# Side-chain changes in a nanobody against a BTB domain-containing protein

Target, a BTB domain-containing protein from Cucujiformia: MSGCDFPSVVELNIGGVLYTTSLKTLTSHPDSQLHAIFTGREPITQDAKGRYFLDRDGVLFRYVLDFLRDGTVVLPECFRERERLRREAEKYLLPGLVEAISSESRSRGPGSITVGVKNQIKN

Starting nanobody, numbered sequentially along the chain: QVQLVESGGGLVRTGGSLRLSCAASGSDVLIIAAKWYRQAPGLQREWIATIFLDGGVEYASSVEGRFTGSRENEETVYLYLNNLEPEDTAVYYCEVTLLNYPNTYWGQGTQVTVSS

The predicted pose of the binder on its target:
Amino acid sequence: MSGCDFPSVVELNIGGVLYTTSLKTLTSHPDSQLHAIFTGREPITQDAKGRYFLDRDGVLFRYVLDFLRDGTVVLPECFRERERLRREAEKYLLPGLVEAISSESRSRGPGSITVGVKNQIKN
Amino acid sequence: QVQLVESGGGLVRTGGSLRLSCAASGSDVLIIAAKWYRQAPGLQREWIATIFLDGGVEYASSVEGRFTGSRENEETVYLYLNNLEPEDTAVYYCEVTLLNYPNTYWGQGTQVTVSS
């Protein structure tokens, strides 16, 4: 149950889509599934090239990473995969992202829809 | 306020079965995931299963095939312990992630004792 075995820059294989990100980003949300994995509390498989593998949708993972990095996510206009992204957020145990996607169904802007209750940090 | 209660532990002989229950109560509770852990005396807490909102379950290899997780409803999950061995003796804990709450919640645990 130790996180000391992970490098500070982590190579991921998410359903065949490759990502590189920091261990700090992956562990930024203490109650998330990624925190449990990358602090050594739960197991993770590696692919043949040693990348940490998750059998999940790799294309949608970009939005999960955006949320981990920024605390918010911006979805494209006419984003048709909102429910699929919600399921990914649930699997990663990110209720903040789940809520952000739900409140985005009440969107307020042309072009880009601002997601998340924290897009106004000081207000 | 949220309360989380584990129950269903007890004393059982080798080869027996138990059903553990993890129930959250409070305003607008919805379990996104319930994780089961166990801790035997003098050992570190071991993750054994995660039950997700969609009813999917992931298991540790140590219990796969013998333990079965299921979701009863938005507030309650079960862990069925089958073919129990003395090595399964531990306090079993449930940690839940709730949609409308920022933190996870733990119960006080339920004792499972497997006699030979």

Every structure and binding outcome described here is a computational prediction, not a measurement.

## G56D

G56, in the binder's CDR2, has no stable contact with the target. With aspartate here, the variant ranks higher than the starting design and becomes the current lead. D56 forms a salt bridge with target K91, which already pairs with binder D54. The added charge pairing probably outweighs the loss of binder L53's contact with target E90.

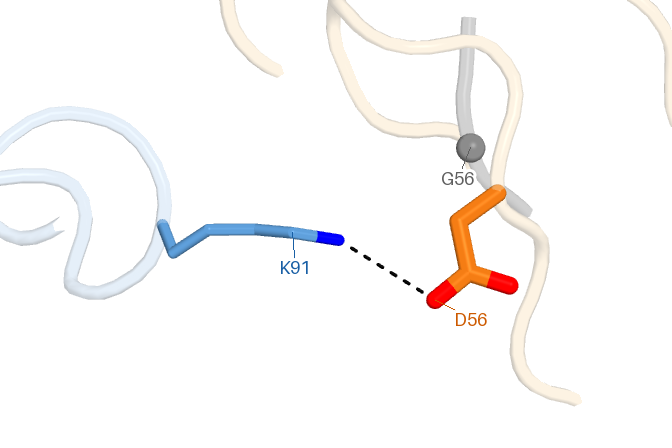
G56D beside target K91, with the old side chain in gray, the new one in orange and target residues in blue. In every panel, a dashed line is a polar contact in that particular model; the text follows the consensus of the predictions, so the two can differ.

## E58R and T104N

Binder E58 in CDR2 lies near the similarly charged target E42, and T104 in CDR3 rests against target D31. The variant is expected to be a stronger binder, and both changes are carried forward. R58 turns the repulsion into a salt bridge, while N104 adds backbone-mediated hydrogen bonds with D31. Either could explain the gain.

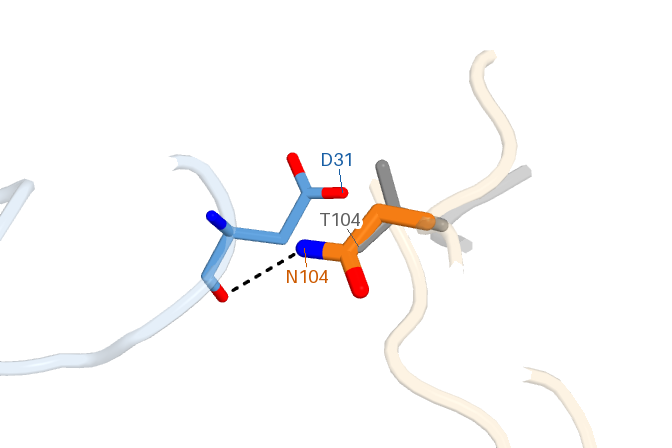
T104N beside target D31.

## Y101R

Y101 in CDR3 only grazes target P95. Arginine leaves the ranking essentially unchanged and is not kept. Its contact with P95 is just as faint, suggesting that neither side chain contributes much.

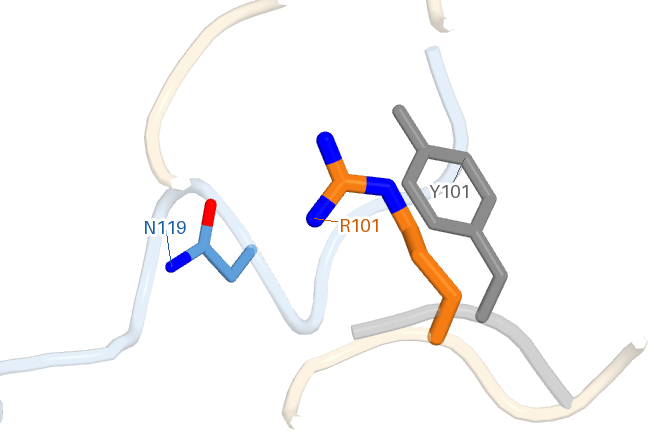
Y101R with target N119.

## F52L

The ring of F52 in CDR2 lies against target K91. Leucine ranks far lower, and the complex can no longer be modelled reliably. A smaller, branched side chain probably cannot replace the flat surface that phenylalanine offers the lysine's hydrocarbon stem.

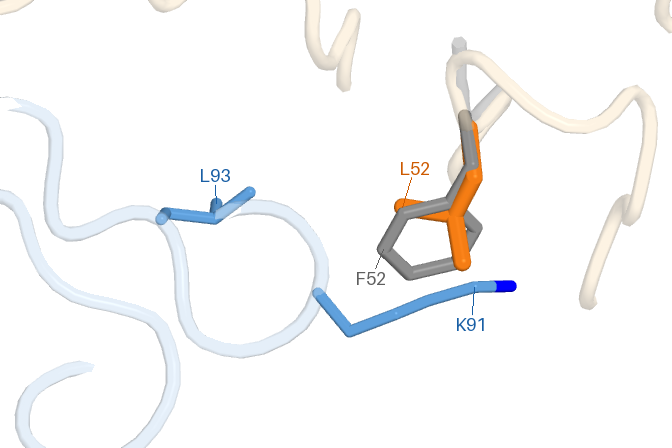
F52L overlaid on the earlier design's pose, with target K91 and L93.

## K35L and F52H

K35 in CDR1 hydrogen-bonds to target Q33 and forms a salt bridge with E42, although it also lies near the positive R41. F52 contacts target K91. Changing both gives a much weaker predicted binder with no dependable binding geometry. Leucine cannot make the lysine's polar bonds, and histidine is smaller and more polar than phenylalanine, so either could be responsible.

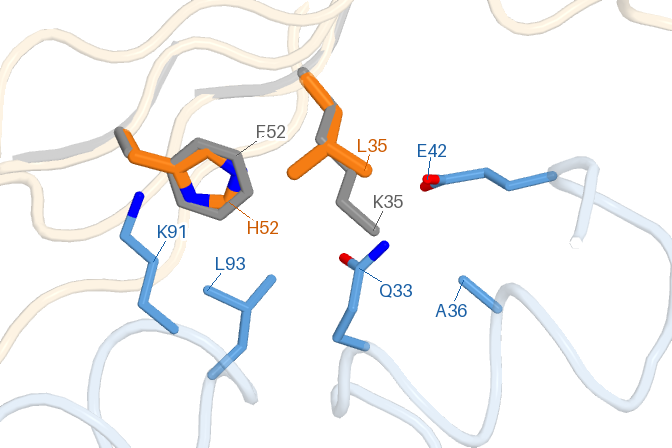
K35L and F52H overlaid on the earlier design's pose, with target Q33, A36, E42, K91 and L93.

## G55D

G55 in CDR2 makes no lasting contact with the target. The variant ranks level with the current lead and is set aside. The aspartate finds no consistent partner either, which may explain why its charge matters so little.

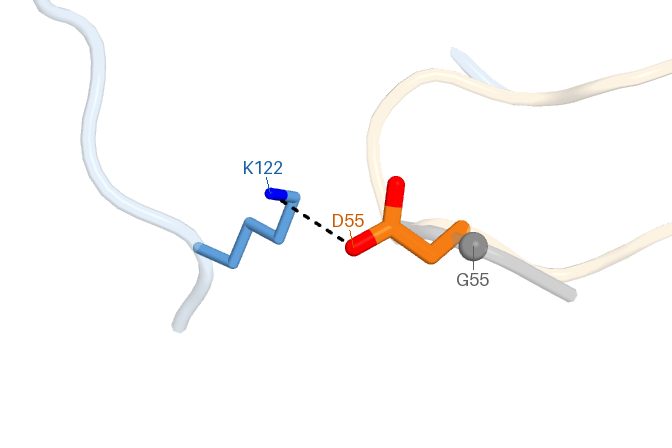
G55D with target K122.

## D54E and L99Y

Binder D54 in CDR2 pairs with target K91, and L99 in CDR3 sits against target V98. This variant ranks far lower. E54 pairs with target R87 instead, while Y99 hydrogen-bonds to E90 and touches V98 and V117. Binder I32 also gains contact with E90. The longer side chains may shift the fit, but these apparently favorable contacts do not explain the decline.

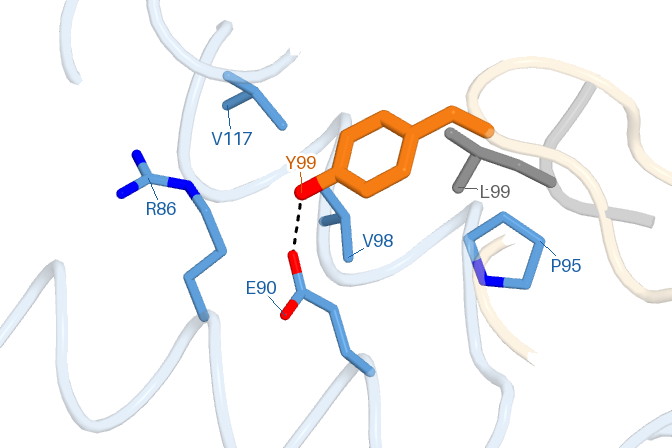
L99Y among target R86, E90, P95, V98 and V117.

## T50V and Y101N

T50 in CDR2 lightly brushes target E42, as Y101 does target P95. The variant is expected to be a far weaker binder, and its placement on the target is uncertain. Valine removes a hydroxyl near an acidic side chain, and asparagine may alter the CDR3 loop, but such faint original contacts leave the cause unclear.

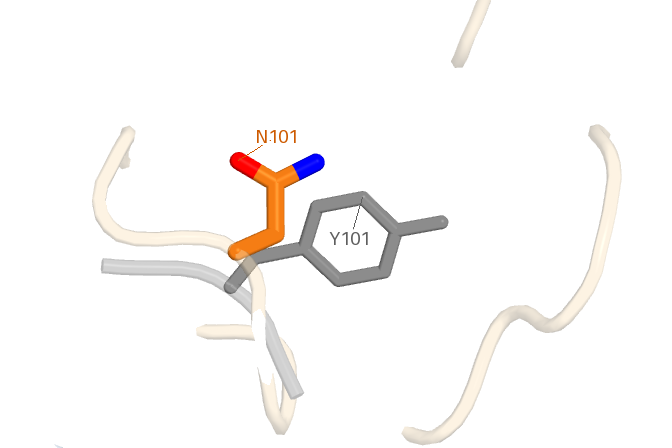
Y101N, with no target residue near enough to be drawn.

## A33G and G55D

Binder A33 in CDR1 touches target L93, while G55 has no regular partner. Together the changes rank higher, making this variant the current lead. G33 largely loses touch with L93, but binder I32 now meets it, F52 gains contact with target Q33, and T50 hydrogen-bonds to target E42. D55 remains unpaired.

Because G55D alone made no difference, A33G is the likelier cause, although it is not tested separately. Removing a methyl group may let neighboring residues settle closer to the target.

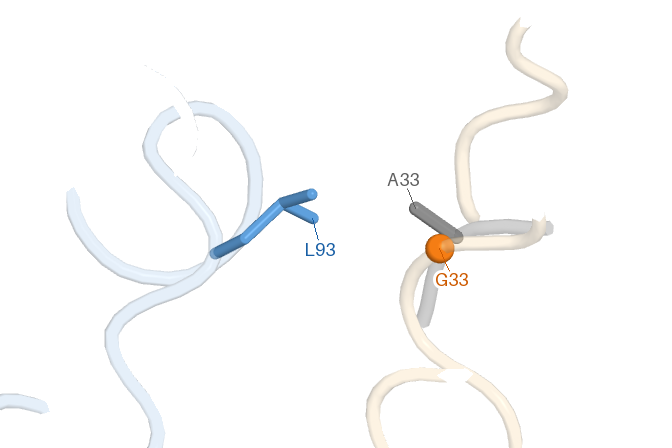
A33G beside target L93.

## D54A

D54 forms a salt bridge with target K91. Alanine ranks about the same, so the current lead stands. A54 has no persistent contact, which suggests that this bridge is dispensable, perhaps because binder D56 also pairs with K91.

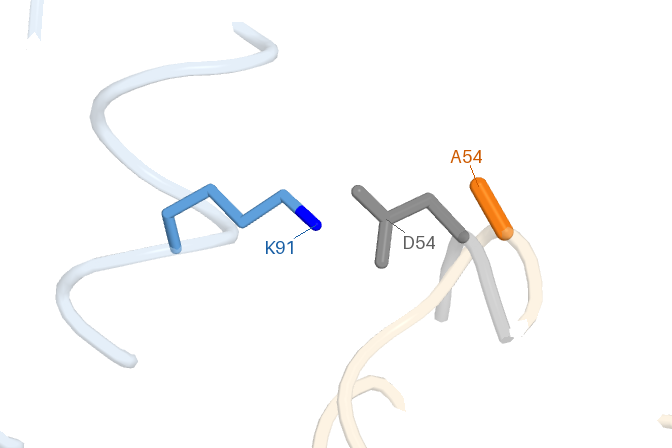
D54A beside target K91.

## I32T and F52Y

I32 in CDR1 rests against target L93 and P95, and F52 against target Q33, K91 and L93. Predicted binding is far weaker with this pair, and no convincing complex emerges. Each change brings a hydroxyl to a largely nonpolar contact, where it may be costly to bury. Their separate effects are unknown.

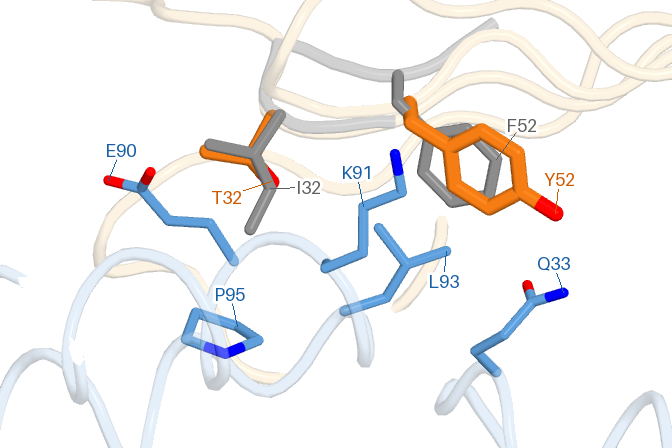
I32T and F52Y overlaid on the earlier design's pose, with target Q33, E90, K91, L93 and P95.

## R58D and N103E

In the current lead, R58 no longer holds a stable contact, and N103 in CDR3 only skims target D31. The variant ranks lower. D58 has no partner and E103 remains at the edge of D31, while binder T50 loses its hydrogen bond to target E42 and N104 loses a backbone hydrogen bond to D31. Added negative charge near these acidic target residues is a plausible cause.

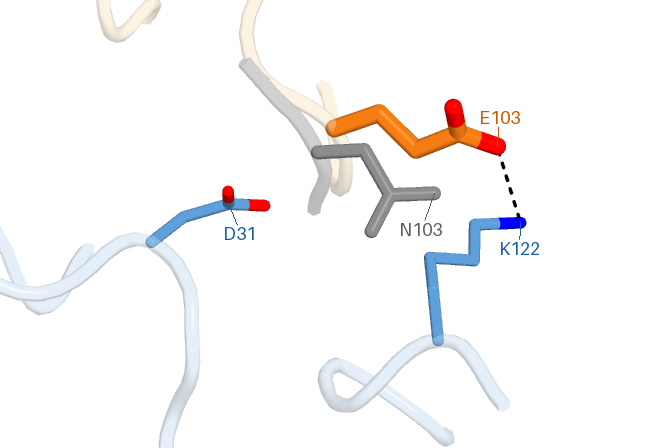
N103E with target D31 and K122.

## R58N and N103G

The same binder positions, the unpaired R58 and N103 at the fringe of target D31, now receive neutral residues. Expected binding is about equal to that of the current lead, which is retained. N58 grazes target Q33, G103 grazes D31, and binder N104 loses its hydrogen bonds to D31. This tolerance suggests that the preceding variant suffers more from its charges than from losing the original side chains.

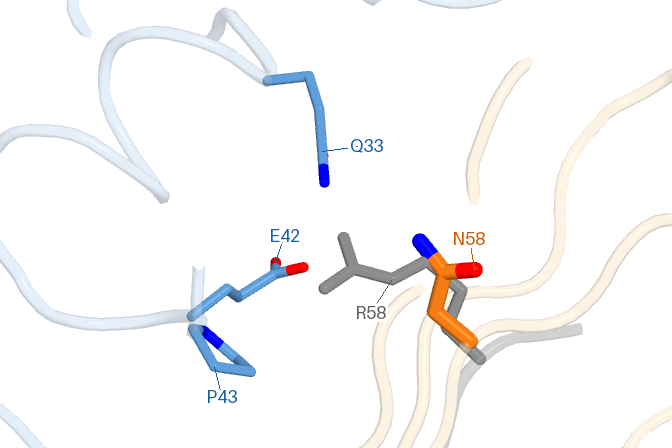
R58N near target Q33, E42 and P43.

## N104R

N104 lies against target D31 and hydrogen-bonds with it. Arginine ranks far lower. It forms a salt bridge with D31, binder E95 is no longer close to that acid, and L99 gains contact with target P95. However, R104 also approaches the positive target R41. Repulsion and extra bulk are likelier causes than the lost hydrogen bonds, which the preceding variant gives up without penalty.

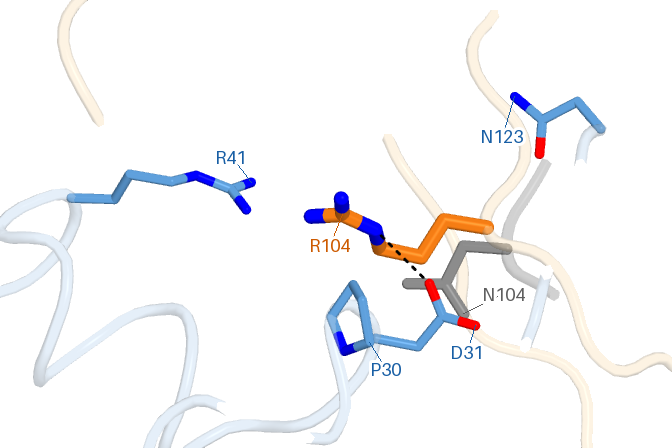
N104R among target P30, D31, R41 and N123.

## D56R and L98F

D56 pairs with target K91, while L98 in CDR3 makes only glancing contact with target P95. The result is expected to be a much weaker binder and has no reliable docked structure. Arginine would replace attraction to K91 with repulsion, though the bulkier F98 could also disturb the loop.

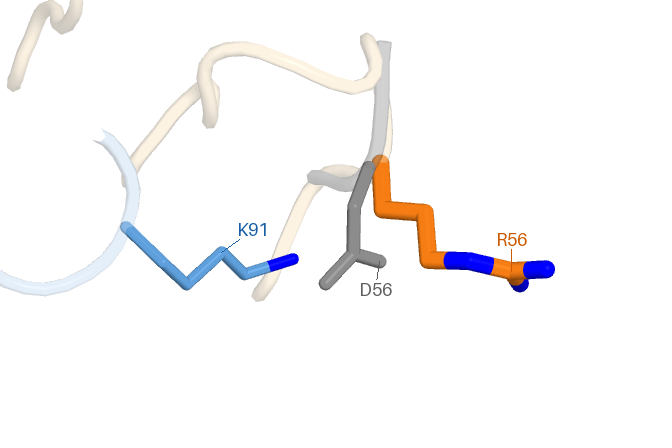
D56R overlaid on the earlier design's pose, with target K91.

## L53M

In the current lead, L53 in CDR2 again rests against target E90. With methionine, the design ranks far lower. M53 hardly reaches E90, although binder L99 gains contact with target P95. Branched leucine may fit better than flexible methionine, but the contacts only partly explain so large a drop.

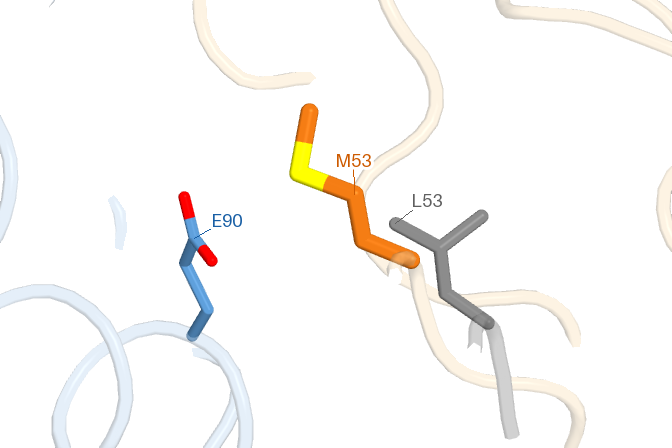
L53M beside target E90.

## I32P

I32 covers target L93 and P95. Proline gives a far weaker predicted binder whose position on the target is unresolved. It probably both reduces the nonpolar contact and forces an unsuitable backbone shape on CDR1.

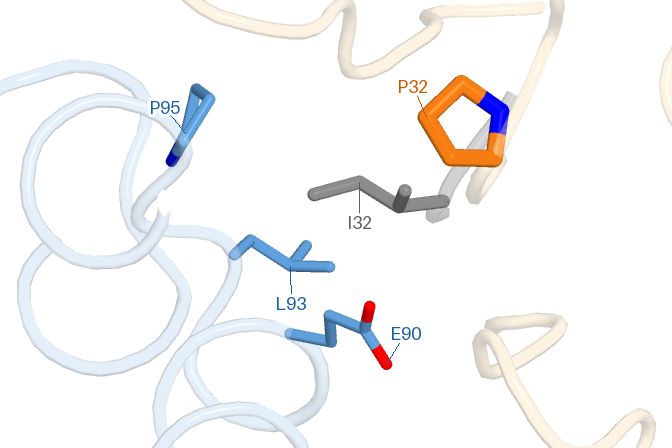
I32P overlaid on the earlier design's pose, with target E90, L93 and P95.

## The final design

The best design carries A33G, G55D, G56D, E58R and T104N. It ranks far higher than the starting nanobody, and its interface is predicted with confidence.

Final sequence: QVQLVESGGGLVRTGGSLRLSCAASGSDVLIIGAKWYRQAPGLQREWIATIFLDDDVRYASSVEGRFTGSRENEETVYLYLNNLEPEDTAVYYCEVTLLNYPNNYWGQGTQVTVSS

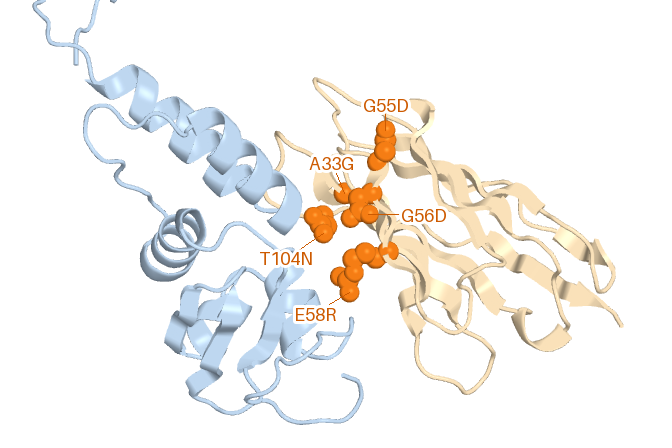
The final complex, with the target in pale blue, the binder in pale orange and side chains that differ from the start as orange spheres.

## What the target wants from a binder

The predictions favor nonpolar side chains against the target's helical residues E90, K91, P95 and V98 and the loop residue L93. The binder supplies these through I32, F52, L53 and L99, apparently helped by glycine at position 33. Every variant that alters I32, F52 or L53 ranks far lower, even with a conservative substitution.

Around this patch, the models favor an acid at binder position 56 for target K91, and a compact, neutral, polar residue at 104 for target D31. Binder K35 and T50 provide polar partners for target E42. The framework contributes W47 against target E42 and P43, and Y37 joins binder E95 in bonding to target R41, though these three binder residues are untested.

Binder positions 54 and 55 appear tolerant of alanine and aspartate respectively, and 58 and 103 accept neutral replacements. The predictions argue against arginine at 104, proline at 32, acids at 58 and 103 together, and probably positive charge facing target K91. A new salt bridge appears useful only when it also suits the surrounding charges and packing.